# Nanobody replacements against a Deinococcus immunity 22 family protein

This site on an immunity 22 family protein from Deinococcus posed a mixed chemical problem. Its helices, strands and loops placed leucine, alanine, proline and aromatic side chains alongside acidic groups and a pair of glycines. A binder had to cover the nonpolar surface without leaving nearby polar groups cut off from hydrogen-bond partners.

Target sequence: MSLNQPDIVTLWVLRTDAPETVAALFTTPYTEDGDATPSAFMEAYRLPGYDEDFAELHLGGTAEALIQAAASTWRTLDEQALSRLPTGAWNGLYLLSGQAGDEWTAPERRPPMPHGEVQIGEVVFRLVDSCHVLVRP

Starting nanobody (VHH): QLQLVESGGGLVQPGGSLRLSCEASGSSFRGYVMAWYRQAPGKQRELVAWISSGGYPDYADSVKGRFTISRDNAKNTVYLQMNSLRPEDTAIYYCAAFTVRPGSNEHHWGKGTPVTVSS

All structures and binding effects here were computed, and none was measured. Residues are numbered sequentially along each chain, without an antibody numbering scheme. Each variant was built from and compared with the baseline, the best design up to that point.

## V33L/H107N

This variant enlarged binder V33 in CDR1 to leucine and exchanged H107 in CDR3 for asparagine. Their original contacts were unknown, because the starting nanobody could not be placed reliably on the target. The pair was predicted to weaken binding and was dropped. Its placement was also uncertain, leaving no structural explanation.

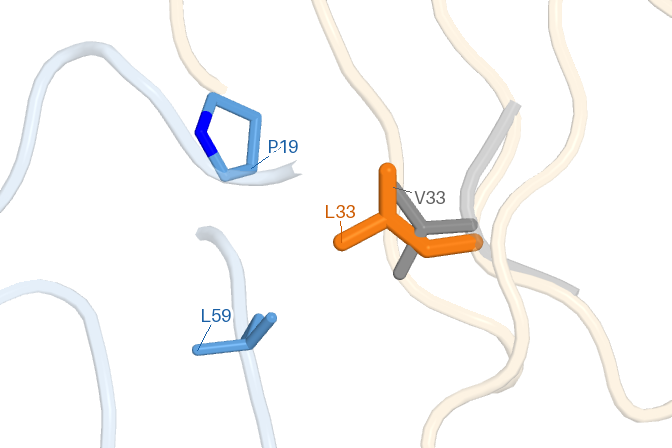
V33L near target P19 and L59, with the old side chain in gray, the new one in orange and target residues in blue. The close-ups each come from a single predicted structure, whose polar contacts are dashed; the text goes by what most predictions agree on, which may be fewer bonds.

## S52T/S104D

Two binder serines, neither with a dependable partner, were replaced: S52 in CDR2 by threonine and S104 in CDR3 by aspartate. The variant ranked worse, so the starting design remained the baseline. The binding geometry stayed unresolved, and the effects of the added methyl group and negative charge could not be separated.

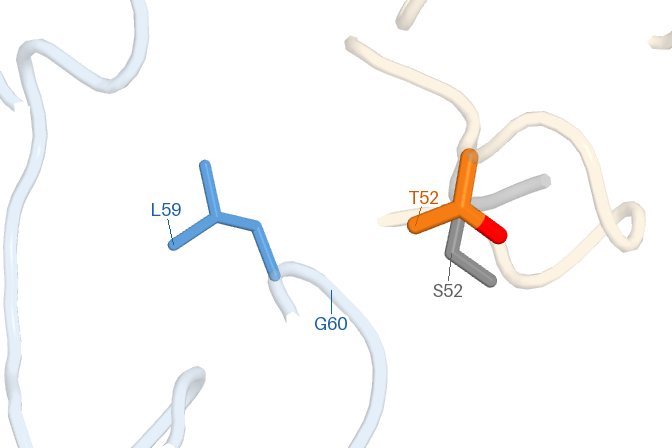
S52T beside target L59 and G60.

## N105T

Binder N105 in CDR3, whose contacts were likewise undefined, became threonine. Predicted binding was stronger, and N105T entered the baseline.

The nanobody now had a well-defined position in the model, although T105 only grazed target A24. So slight a contact did not explain the gain. The β-branched side chain may have helped indirectly by restricting the shape of the loop.

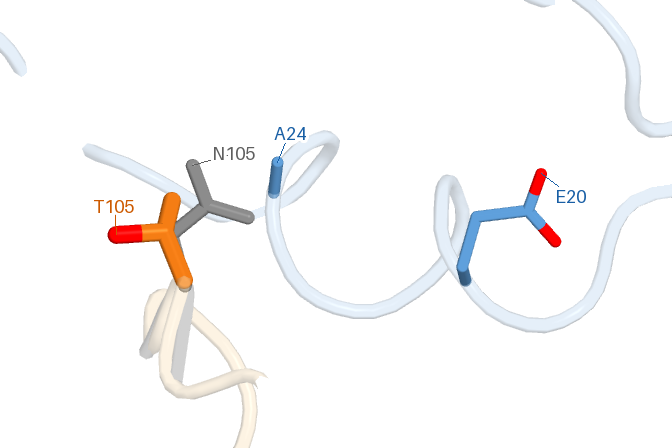
N105T with target E20 and A24.

## Y56G

Binder Y56 in CDR2 rested against target A65, and glycine removed its side chain entirely. The calculation favored this replacement, which was carried forward.

G56 formed a main-chain hydrogen bond with the backbone of target G61. Binder S52 also gained a hydrogen bond to the backbone of target L59, while binder W50 lost its packing against target N91. Removing the ring probably let CDR2 approach the target's main chain, where the new bonds outweighed the lost packing.

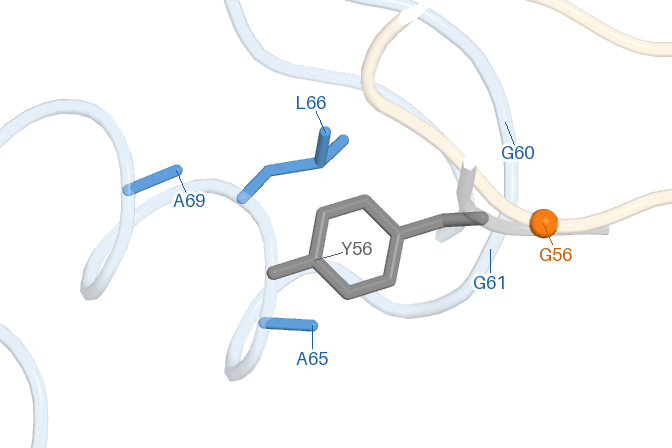
Y56G among target G60, G61, A65, L66 and A69.

## H107N

Binder H107 in CDR3 lay against target E20 and hydrogen-bonded to its backbone. With asparagine in its place, this time as the only replacement, the nanobody was predicted to bind worse. Histidine was kept.

N107 made only marginal contact with target E20. Binder W50 regained target N91, but binder P102 lost target A55. The shorter amide apparently could not supply both the reach and the packing surface of the imidazole ring.

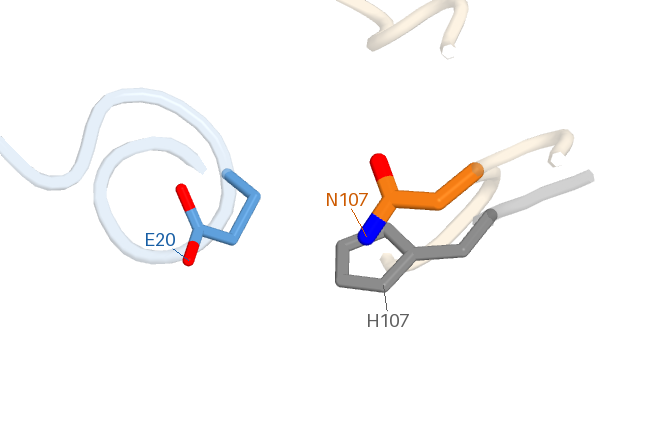
H107N next to target E20.

## S52H

Histidine replaced binder S52, the CDR2 residue hydrogen-bonded to the backbone of target L59. The variant was disfavored by the calculation, and serine stayed.

H52 lost the bond and merely brushed target L59. A small hydroxyl can sit close to a peptide group, whereas the bulkier ring probably could not present a nitrogen at a suitable distance and angle.

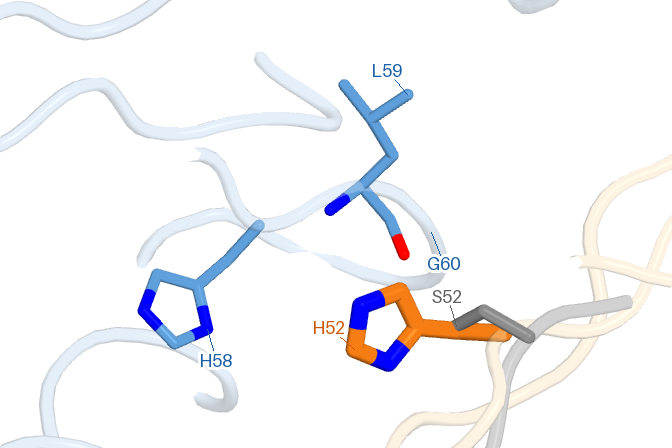
S52H with target H58, L59 and G60.

## W50S

Binder W50 in CDR2, which covered target P19, L59 and G60, was cut down to serine. Predicted binding was far weaker, and the baseline was unchanged.

The variant could not be positioned with confidence, so its contacts were unknown. A likely cause was loss of the broad indole face, which suits the nonpolar surfaces of proline and leucine and can lie flat against glycine.

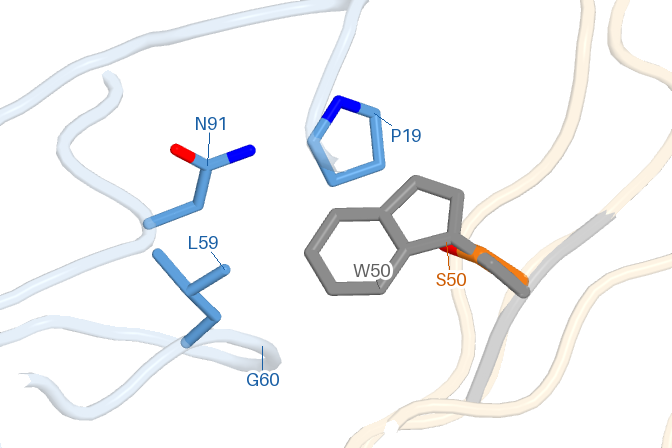
W50S laid onto the earlier design's pose, with target P19, L59, G60 and N91.

## D58N/T99S

Binder D58 in CDR2, hydrogen-bonded to target N91, became asparagine, while T99 in CDR3, in faint contact with target A23, became serine. Together they were predicted to strengthen binding greatly, and both joined the baseline.

N58 settled against target G60 and hydrogen-bonded to the backbone of G61, while S99 still only skimmed target A23. Binder V33 and W50 gained packing against target L59 and N91, respectively, and binder S104 formed a backbone-to-backbone hydrogen bond with target A24. In exchange, binder Y37, F98 and V100 lost their respective packing against target E20, P19 and L57.

Unlike aspartate, asparagine can donate a side-chain hydrogen bond to a carbonyl, and it avoids burying a charge. The smaller serine may have let CDR3 resettle. Neither replacement was tested alone, so the credit belonged to the pair.

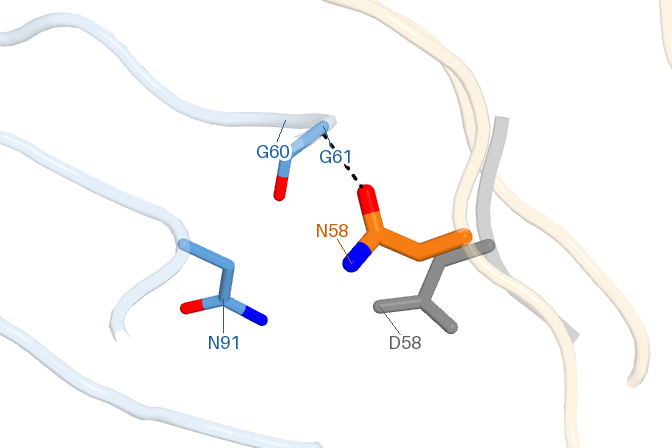
D58N with target G60, G61 and N91.

## G103L

Binder G103 in CDR3 used its main chain to hydrogen-bond with target T27 and the backbone of target A23. Leucine at this position ranked far worse and was not adopted.

L103 leaned on target E52, and both bonds disappeared. Binder P102 picked up a backbone hydrogen bond to target T27 but lost target A55 and L57, and binder V33 lost target L59. Making room for a side chain seemed to displace the loop tip.

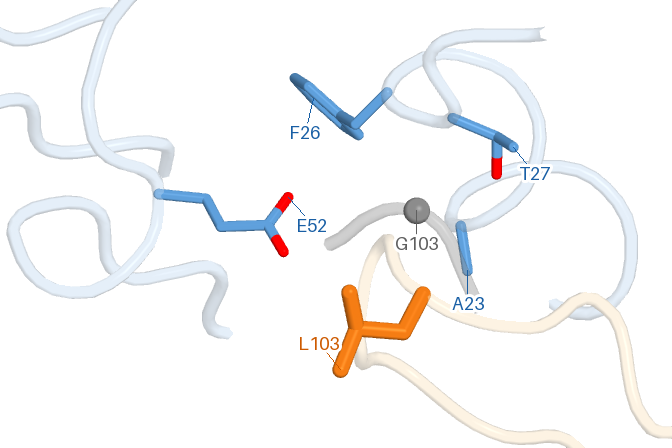
G103L among target A23, F26, T27 and E52.

## F98K

Binder F98 in CDR3, whose ring lay against target E20, was replaced by lysine. The calculation strongly disfavored the variant, and F98 was retained.

No reliable complex emerged, so nothing supported a salt bridge to the glutamate. The ring may have supplied packing or loop support that a flexible, charged chain could not, even with an opposite charge nearby.

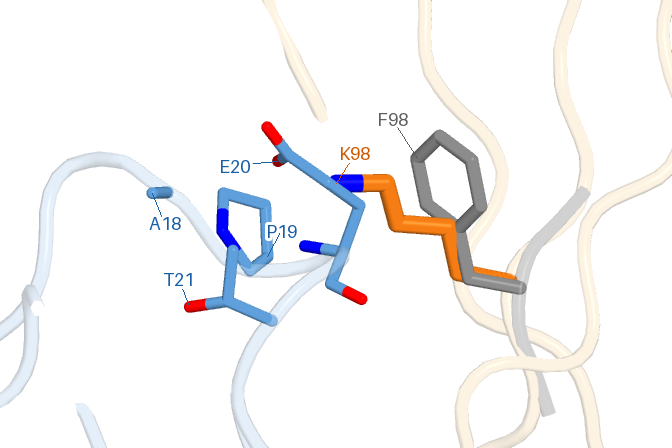
F98K laid onto the earlier design's pose, with target A18, P19, E20 and T21.

## G56Y/S99T

Two binder positions returned to their starting residues: G56, bonded through its backbone to target G61, and S99, which lightly touched target A23. This variant was predicted to bind much worse, so G56 and S99 remained.

Y56 packed against target G60, G61 and A65 without the backbone bond, and T99 stayed at the fringe of target A23. Binder F98 gained target P19, and binder V100 gained target L57 and L59. However, target L59 lost its hydrogen bond with binder S52 and its packing with V33, and binder P102 lost target A55. The missing CDR2 bonds mirrored Y56G and suggested that tyrosine obstructed a close approach, although S99T may have contributed.

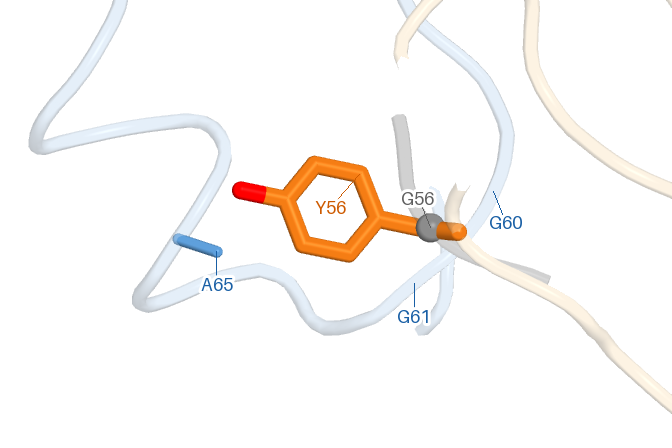
G56Y with target G60, G61 and A65.

## G103H

Histidine was placed at binder G103, the CDR3 residue whose backbone bonded to target A23 and T27. It was predicted to weaken binding sharply and was discarded.

H103 packed against target E52 and hydrogen-bonded to it, but glycine's bonds were gone. So were the bond between binder S104 and target A24 and the packing of binder P102 against target A55. Polar and nonpolar side chains had now fared alike, which pointed to a need for glycine's small size or backbone freedom.

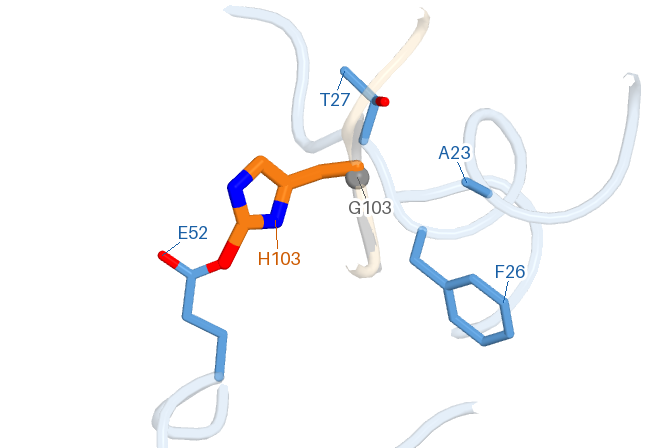
G103H among target A23, F26, T27 and E52.

## P102Y

Binder P102 in CDR3, nestled among target F26, A55, L57 and Y94, became tyrosine. The variant ranked far worse, leaving proline in the baseline.

Its placement was too uncertain for contacts to be assigned. Tyrosine was plausibly too large for this hydrophobic cluster, and it also removed proline's constraint on the loop backbone.

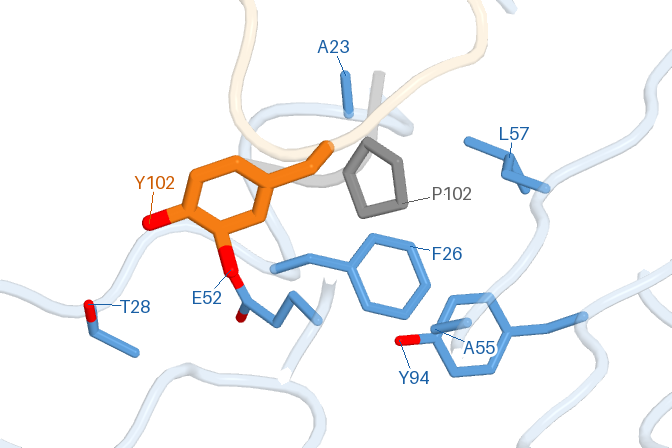
P102Y with target residues including F26, A55, L57 and Y94.

## G55L/P102M

Leucine replaced binder G55 in CDR2, which had only glancing contact with target L59, G60 and L66. Methionine replaced binder P102 amid target F26, A55, L57 and Y94. Predicted binding was much weaker, and neither was kept.

L55 packed against target L66, and M102 retained proline's partners. Binder F98 gained target P19, while binder V33 lost target L59. These contacts did not account for so large a decline. Loss of proline's rigidity would fit both this result and P102Y, but G55L could also have been responsible.

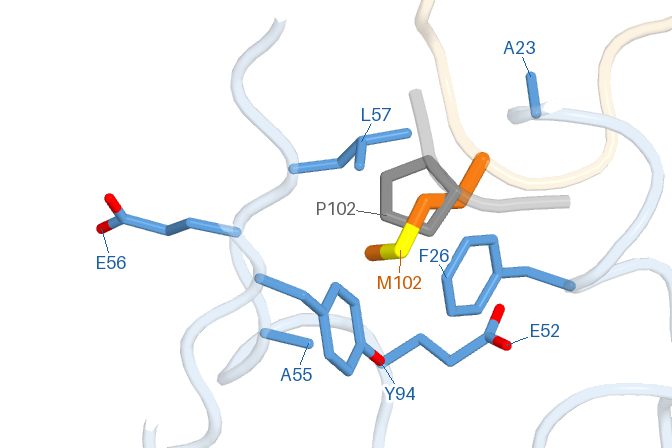
P102M with target residues including F26, A55, L57 and Y94.

## W50T/N58T

Two binder CDR2 residues became threonine. W50 had spanned target P19, L59, G60 and N91, and N58 had lain against target G60 while bonding to the backbone of G61. The pair was heavily disfavored by the calculation and set aside.

The model gave no trustworthy binding geometry. Losing the indole probably mattered, as with W50S, but the share due to N58T was unknown.

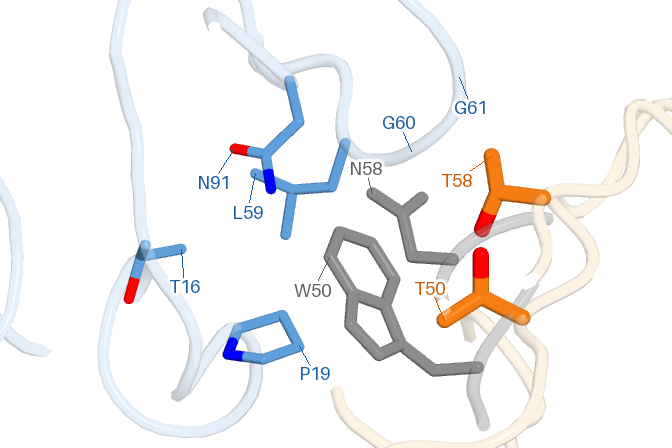
W50T/N58T laid onto the earlier design's pose, with target T16, P19, L59, G60, G61 and N91.

## W50Y

Binder W50, in contact with target P19, L59, G60 and N91, was exchanged for tyrosine. The nanobody was predicted to bind worse, and tryptophan stayed.

Y50 still packed against target P19 and G60 and hydrogen-bonded to N91, but no longer covered L59. The penalty was milder than with serine, suggesting that a smaller aromatic ring did part of the indole's job.

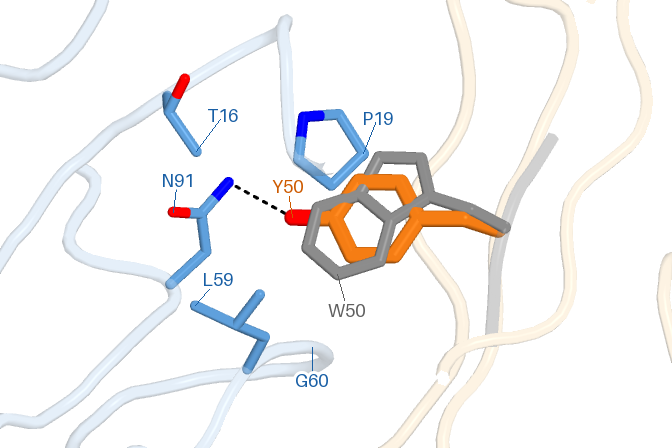
W50Y with target T16, P19, L59, G60 and N91.

## Y56G/D58N/T99S/N105T

The best design overall carried these four replacements. It ranked far better than the start and had a confidently predicted interface.

Final sequence: QLQLVESGGGLVQPGGSLRLSCEASGSSFRGYVMAWYRQAPGKQRELVAWISSGGGPNYADSVKGRFTISRDNAKNTVYLQMNSLRPEDTAIYYCAAFSVRPGSTEHHWGKGTPVTVSS

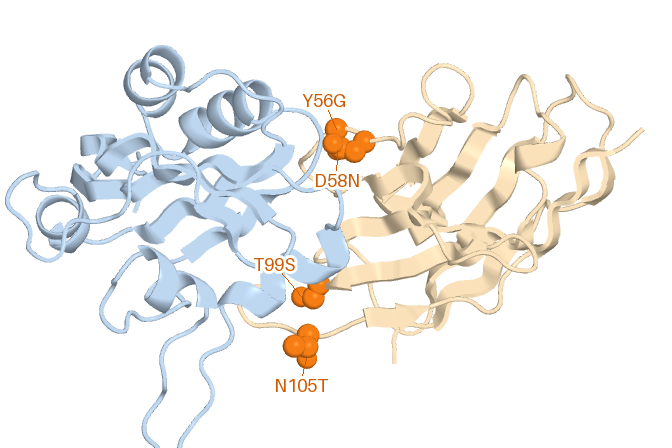
The final complex, with the target in pale blue, the binder in pale orange and side chains that differ from the start as orange spheres.

The predictions favored a binder that lay close to the target's main chain. In CDR2, this meant a small hydroxyl at S52 and no side chain at G56, bonding to the backbone of target L59 and G61. The neutral amide of binder N58, favored together with S99, also reached target G61. In CDR3, the backbones of G103 and S104 bonded to the target helix bearing A23, A24 and T27, and threonine was preferred to asparagine at binder position 105.

For packing, the predictions favored a large aromatic at binder W50, over target P19 and L59, flanked by the aliphatic binder residues L47 and V33. Compact, rigid binder P102 suited target F26, A55, L57 and Y94. Target E20 was met by rings, with binder F98 packing, Y37 hydrogen-bonding and H107 doing both.

The replacements to avoid, by these predictions, were added bulk at binder positions 52, 56 and 103, smaller residues at 50 and 107, lysine at 98 and loss of proline at 102. New side-chain contacts repeatedly failed to compensate for lost backbone hydrogen bonds.